The target is the bacterial divalent-cation tolerance protein CutA.

Target sequence: MTDKVVVFVTCGSASEAGRIARALVEERLAACVSISSSIRSVYRWGGKLCDDREVLLVIKTSRDLFDRVRRAVERMHSYQVPEVICLPVIDGAPNYLNWLAGELGGAAGPVTAPRKPRAGSTRRKK

Starting nanobody, numbered sequentially along the chain: EVQLVESGGGLVQAGGSLRLFCAASGFTVSTYTMAWLRQAPGKRREWVALINKYGYTDYADSVKDRFTISRDNAKNTVSLQMNSLKPEDTAIYFCARIEFKPHYLWGQGTQVTVSS

Structure prediction before any mutation:
């Protein structure tokens, strides 16, 4: 059982998503934030069916950091009620989870260069 | 009886400055994300600046470092200081309250015309 979680956040624009993602990683509140291309969100509001274009953030972090992630997102978000939901990671590749844990927390300086490890790094093809 | 009323628009020469005001009634501006958007002739309405209920501000790249959004909670107003104005800033400027997701409550707009 890992303590890692994925947090989903939707944003109204790619530029908003990018600013939030960068802030979370720089503050070491997230190890990685994946930013989608445009998605459609279908929902009801004010008695009407709505169909909007949005951008999805997939935030990789730990359960104990969730409240800090949520507060940071809420502080930067344009929406009155931002979508911020937390899902547990039930299992993951051990080397990836170890990397994720190492990038979280602490008082780190600006991220200027990767750490020296070679063996723990996994690069996605394409 | 929620209303947003913009003011402060007008004609200005390129390089000049204007300050827009948005007076809100029927709600408290500090409890919402408030925004300025603009619409140039023949173009879609585009986002310009926002200030959320926590005081976080953000700007479109085209106006960053030239425009400043601010809020006066005592007067229940939002303002947009526009410096170094360019002809491409010519538009109707709208104050908006952001609702749930990207739904907006709009004011009537104020015209800004920047002459070259």
């Amino acid at each position: 059982m890992t303590d890692k979680v994925v947090v989903f956040v939707t944003c109204g624009s790619a530029s908003e998503a990018g600013r939030i993602a960068r802030a979370l990683v720089e503050e070491r509140l997230a190890a990685c934030v994946s930013i989608s291309s445009s998605i459609r969100s279908v929902y009801r509001w004010g008695g009407k069916l709505c169909d909007d274009r949005e951008v999805l953030l997939v935030i990789k972090t730990s359960r104990d950091l969730f409240d800090r992630v949520r507060r940071a997102v809420e502080r930067m978000h344009s929406y009155q009620v931002p979508e911020v939901i937390c899902l547990p990671v039930i299992d993951g590749a051990p080397n990836y989870l170890n990397w994720l844990a190492g990038e979280l927390g602490g008082a780190a300086g600006p991220v200027t260069a990767p750490r020296k490890p070679r063996a723990g790094s996994t690069r996605r093809k394409k | 009886e929620v209303q947003l009323v913009e003011s402060g628009g007008g004609l200005v020469q390129a390089g000049g400055s204007l300050r827009l005001f948005c007076a809100a009634s029927g709600f408290t501006v500090s409890t919402y994300t408030m925004a300025w958007l603009r619409q140039a002739p023949g173009k879609r309405r585009e986002w310009v600046a926002l200030i959320n209920k926590y005081g976080y501000t953000d700007y479109a790249d085209s106006v960053k470092d030239r425009f400043t959004i601010s809020r006066d909670n005592a007067k229940n107003t939002v303002s947009l200081q526009m410096n170094s104005l360019k002809p491409e800033d010519t538009a109707i400027y709208f104050c908006a309250r952001i609702e749930f997701k990207p739904h907006y409550l709009w004011g009537q707009g104020t015209q800004v015309t920047v002459s070259s």

All structures and outcomes here are model predictions, untested by experiment.

Problem: Where does p.Thr33Gln + p.Lys53Asn stand against the starting design in predicted binding?

Solution: Far behind, with no reliable pose. In CDR1, the binder's Thr33 rests against target Ser78 and hydrogen-bonds to its backbone, while its own backbone bonds to target Gln80. Longer glutamine may not fit there. CDR2's Lys53 only grazes that Gln80, but neither replacement is tested alone.

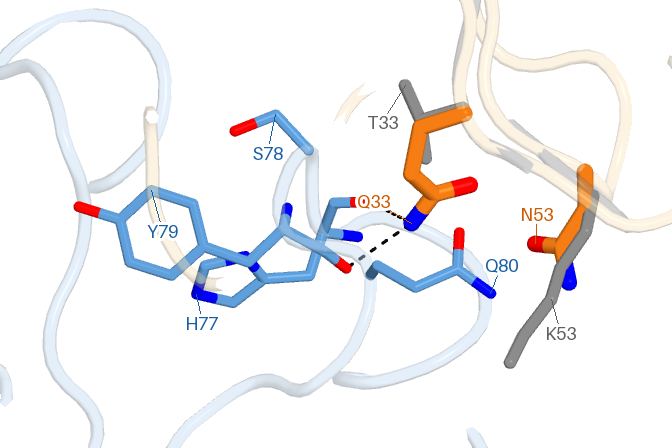
p.Thr33Gln + p.Lys53Asn near target Ser78 and Gln80, with old side chains gray, new ones orange and target residues blue. Here and below, any dashes link polar atoms that lie close in one sampled model; the text counts only contacts that most of the models share.

Problem: If built, would p.Asn52Trp + p.Tyr59Arg be expected to beat the working design, still the starting sequence?

Solution: Probably not; it falls far short and finds no dependable placement. CDR2's Asn52 hydrogen-bonds to the target backbone at Arg75 and His77, which bulky tryptophan is unlikely to reproduce. Binder Tyr59 has no consistent contact, making position 52 the likelier cause.

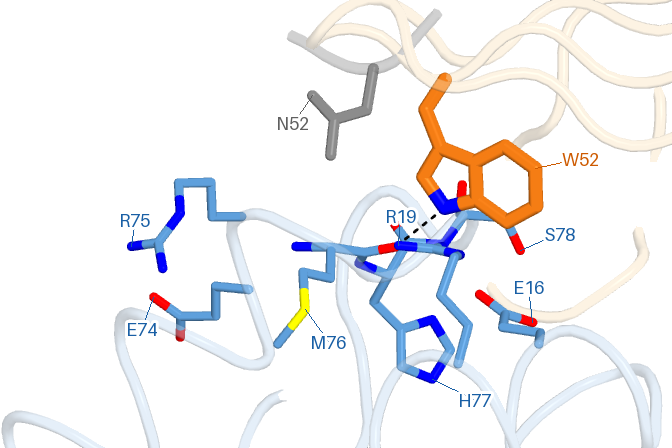
p.Asn52Trp near target Arg75, Met76 and His77.

Problem: With p.Tyr54Met + p.Lys101Asp, does the modelled binder become less sticky?

Solution: Yes, much less, and its pose is uncertain. CDR2's Tyr54 lies against the target's helical Glu74 and Arg75. CDR3's Lys101 touches target Tyr43 and Tyr79 and forms salt bridges with Glu54 and Glu83. Aspartate would plausibly repel those glutamates, though losing the ring at binder position 54 may also matter.

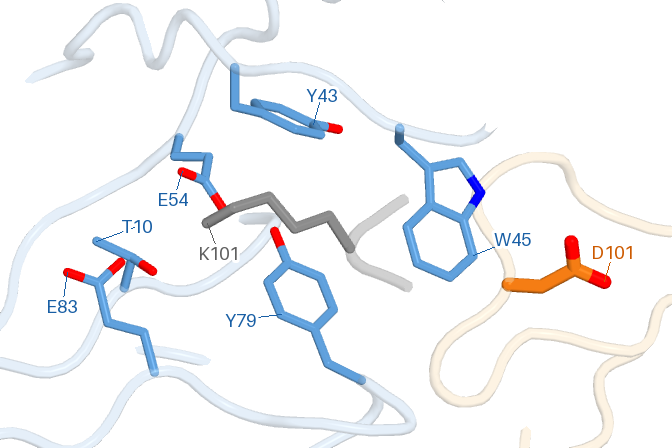
p.Lys101Asp, overlaid on the earlier design's pose, near target Glu54 and Glu83.

Problem: Is p.Thr31Pro + p.Phe100Leu a predicted gain or loss for binding?

Solution: Seemingly a large loss, without a trustworthy pose. CDR1's Thr31 bonds through its backbone to target Gln80, and proline could distort that backbone. CDR3's Phe100 nestles against target Tyr43, Trp45 and Val81, a hydrophobic patch that leucine may cover less well. Either replacement could be responsible.

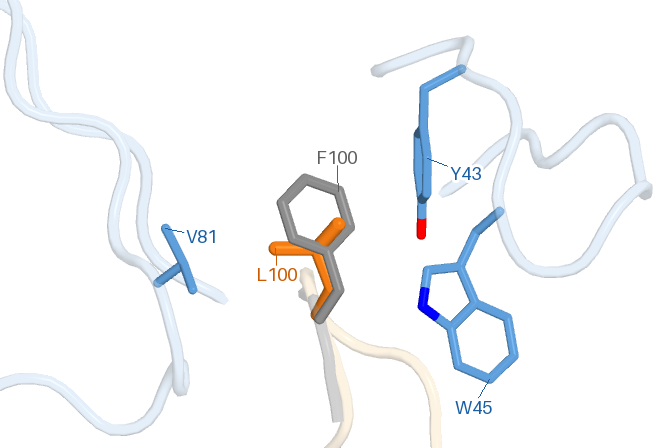
p.Phe100Leu beside target Tyr43, Trp45 and Val81.

Problem: Does p.Lys101Leu improve computed binding?

Solution: No, it makes it worse, and the binder cannot be placed reliably. Leucine could offer a hydrocarbon surface to target Tyr43 and Tyr79, as lysine's stem does, but no charge for Glu54 and Glu83. This lone replacement suggests the salt bridges matter.

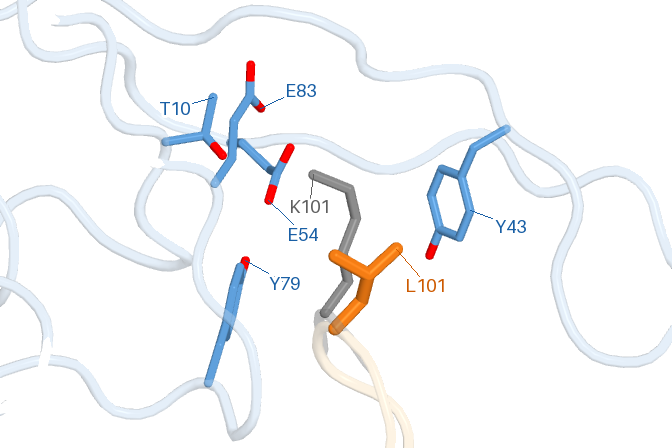
p.Lys101Leu among target Tyr43, Glu54, Tyr79 and Glu83.

Problem: How does p.Asp58Trp + p.Lys101Val compare with the working design in modelled binding?

Solution: It trails badly, with no convincing pose. CDR2's Asp58 forms a salt bridge with the target's helical Arg19. Neither tryptophan there nor valine at binder position 101 carries a charge, so the mutant probably forfeits ionic pairing in both loops.

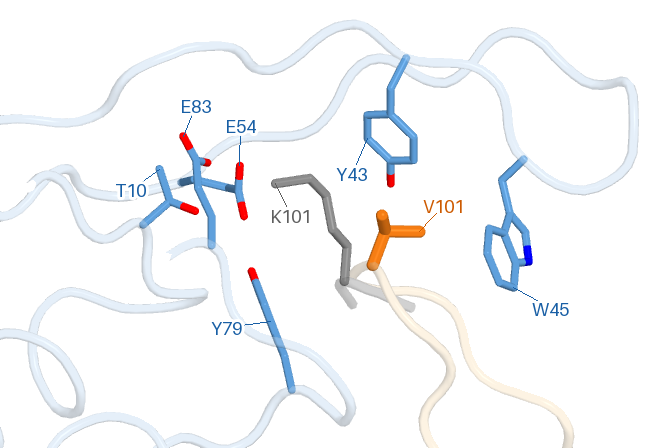
p.Lys101Val near target Tyr43, Glu54, Tyr79 and Glu83.

Problem: Would p.Tyr56Gly + p.Asp58Glu be expected to outdo the working design?

Solution: Probably not; it falls short, and its placement is unresolved. Glycine removes the CDR2 ring that leans on target Met76. Glutamate keeps the charge that suits target Arg19 but holds it farther out. Lost packing, altered reach or both could account for the result.

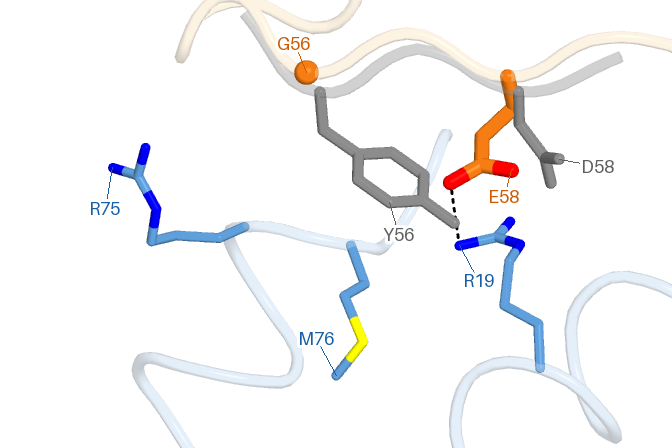
p.Tyr56Gly + p.Asp58Glu near target Arg19 and Met76.

Problem: Is the binder predicted to be less sticky with p.Tyr59Phe + p.Phe100Tyr?

Solution: Yes, less sticky, and no firm pose emerges. The mutant removes a hydroxyl from binder position 59, which has no regular target partner, and adds one at 100. The patch of target Tyr43, Trp45 and Val81 may accommodate that polar group poorly, though the paired replacements leave this unproven.

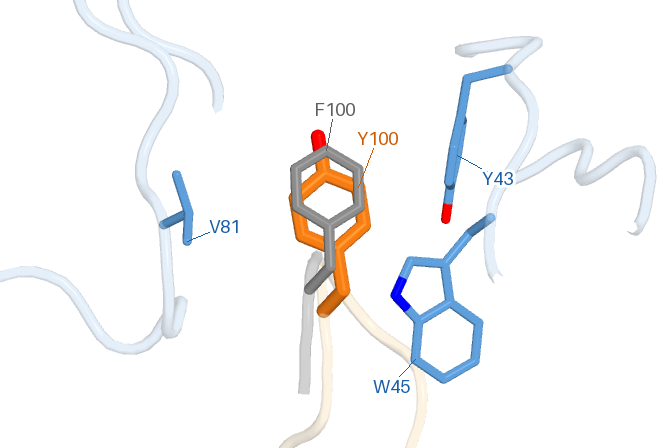
p.Phe100Tyr against target Tyr43, Trp45 and Val81.

Problem: Does p.Leu50Phe count as a gain or a loss in predicted binding?

Solution: Seemingly a gain. CDR2's Leu50 touches target Ser78, whereas phenylalanine keeps that contact and also reaches His77. The broader ring probably covers this target loop more fully. The mutant becomes the working design.

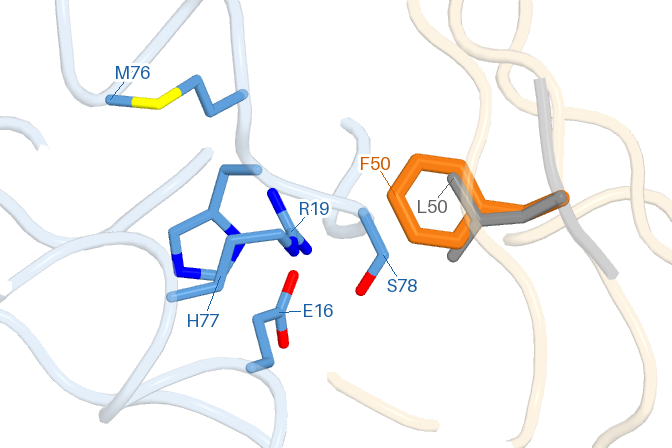
p.Leu50Phe beside target His77 and Ser78.

Problem: Does p.Ile98Gly strengthen modelled binding?

Solution: Yes. CDR3's Ile98 sits against target Ser78, while glycine gives up that contact and merely brushes Gln80. The contacts do not explain the gain; perhaps a branched hydrophobic side chain fits awkwardly beside this polar loop. Gly98 joins Phe50 in the working design.

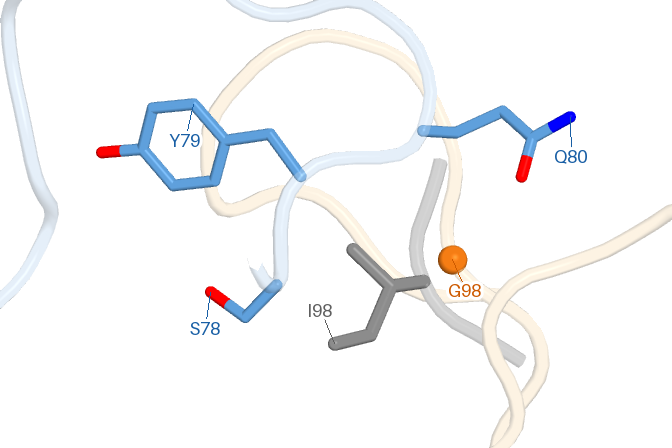
p.Ile98Gly near target Ser78, Tyr79 and Gln80.

Problem: Where do the predictions put p.Gly98Asp + p.Pro102Lys relative to the working design?

Solution: Ahead. In CDR3, Asp98 now meets target Tyr79 and Gln80 and hydrogen-bonds to the latter's backbone. Lys102 keeps proline's contact with target Tyr79, trades Asp52 for Gly12, and bonds to the backbone of Arg53 in a strand. Both polar side chains seem to suit the exposed target backbone, so neither gets sole credit. Both enter the working design.

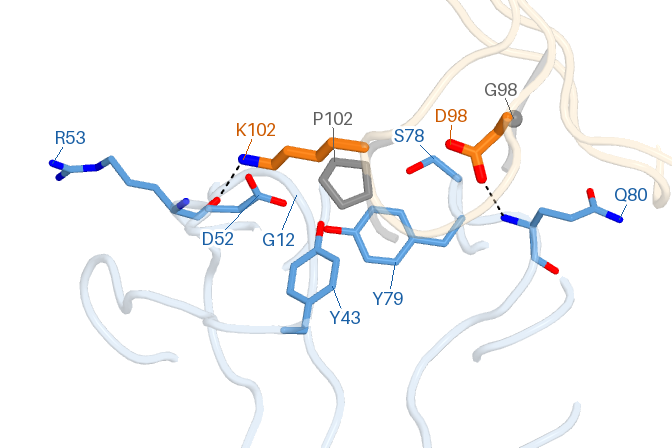
p.Gly98Asp + p.Pro102Lys near target Gly12, Arg53, Tyr79 and Gln80.

Problem: If made, would p.Asp98Leu + p.Phe100Gly be expected to bind better than the working design?

Solution: Probably not; it falls far short. Binder Leu98 still touches target Tyr79 but loses aspartate's hold on Gln80. Gly100 gains a backbone-to-backbone hydrogen bond with that Gln80, yet abandons target Tyr43, Trp45 and Val81.

Elsewhere, binder Thr33 and His103 lose hydrogen bonds to target Gln80 and Tyr43, respectively, and binder Phe50 leaves target His77. A new contact between binder Lys102 and target Asp52 apparently cannot offset this wider loosening.

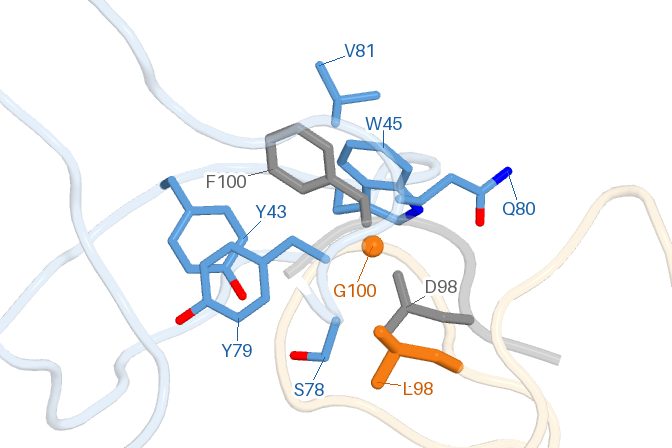
p.Asp98Leu + p.Phe100Gly near target Tyr43, Trp45, Tyr79 and Gln80.

Problem: Does p.Lys101Met + p.Lys102Glu leave the modelled binder less sticky?

Solution: Yes, far less, with no credible pose. Methionine approximates lysine's shape but cannot form salt bridges with target Glu54 and Glu83. Glutamate cannot donate a side-chain hydrogen bond to the target's Arg53 backbone, and it brings negative charge toward an acidic strand. Both may contribute.

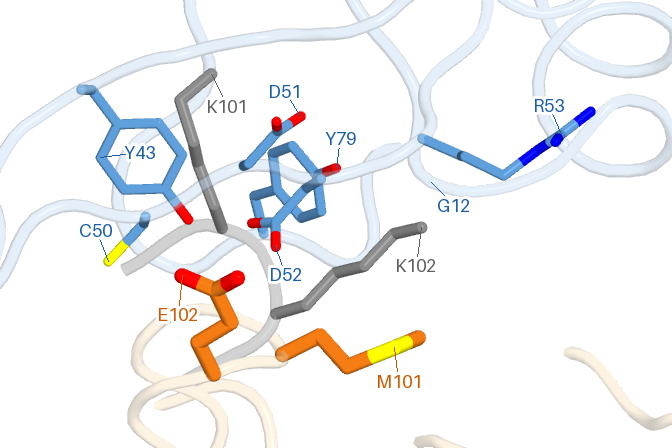
p.Lys101Met + p.Lys102Glu, overlaid on the earlier design's pose, near target Tyr43, Asp52 and Arg53.

Problem: Is p.Phe50Pro + p.Asn52Tyr a computed gain or loss for binding?

Solution: Seemingly a heavy loss. Binder Pro50 has no lasting target contact. Tyr52 takes over the packing against target His77 and Ser78 but lacks asparagine's bonds to the Arg75 and His77 backbone. Binder Tyr54 and Tyr56 also lose target Glu74 and Met76, respectively, suggesting that CDR2 as a whole sits less snugly.

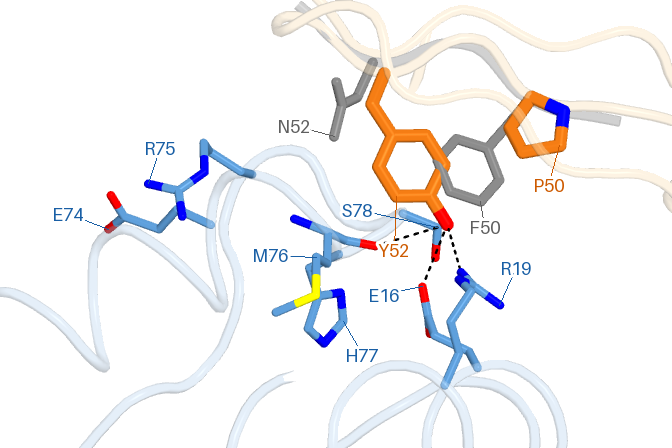
p.Phe50Pro + p.Asn52Tyr near target Arg75, His77 and Ser78.

Problem: Does p.Lys101Phe improve predicted binding?

Solution: No, it makes it much worse. The ring keeps contact with target Tyr43 and Tyr79, but the salt bridges to Glu54 and Glu83 vanish, and binder Phe100 loses target Tyr43. As the other replacements at 101 also suggest, packing seems no substitute for positive charge.

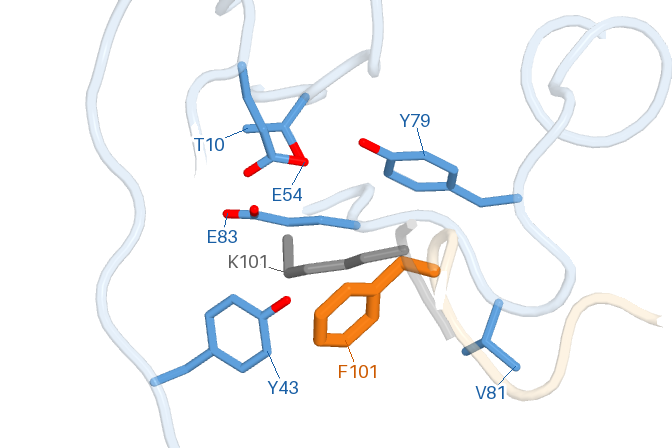
p.Lys101Phe among target Tyr43, Glu54, Tyr79 and Glu83.

The best design overall carries p.Leu50Phe + p.Ile98Asp + p.Pro102Lys. It is predicted to bind far better than the start, with a confidently modelled interface.

Final sequence: EVQLVESGGGLVQAGGSLRLFCAASGFTVSTYTMAWLRQAPGKRREWVAFINKYGYTDYADSVKDRFTISRDNAKNTVSLQMNSLKPEDTAIYFCARDEFKKHYLWGQGTQVTVSS

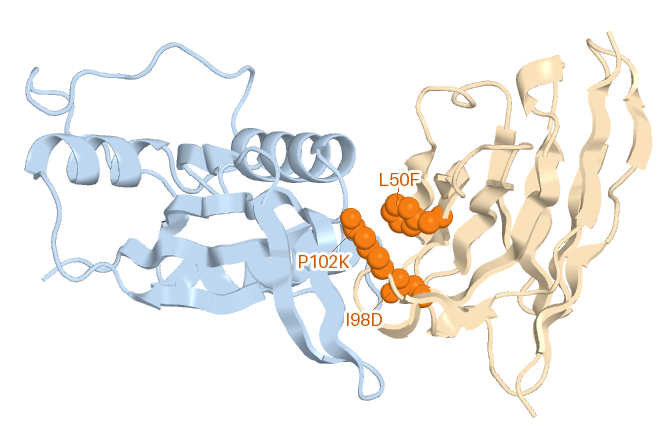
The final complex, with the target pale blue, the binder pale orange and side chains differing from the start as orange spheres.

In CDR3, the predictions most clearly favor lysine at 101, lying against the target's tyrosines and pairing with Glu54 and Glu83. They also favor Phe100 on the hydrophobic patch of target Tyr43, Trp45 and Val81, and the polar pair Asp98 and Lys102 bonding to target backbone. Binder Glu99 and His103, never varied, add contacts with target Trp45, and His103 hydrogen-bonds to Tyr43.

Along the target's stretch from Glu74 to Gln80, the favored binder has phenylalanine at 50, small polar side chains at 33 and 52, and tyrosines at 54 and 56, with Thr31 and Tyr32 meeting Gln80. Target Arg19 takes a salt bridge from binder Asp58 and, in the final model, a hydrogen bond from Tyr56.

The predictions argue against neutral or acidic residues at binder position 101. More tentatively, since these replacements come in pairs, they discourage enlarging 33 or 52, altering Asp58 or Phe100, removing the rings at 54 or 56, and placing proline at 31 or 50, leucine at 98 or glutamate at 102.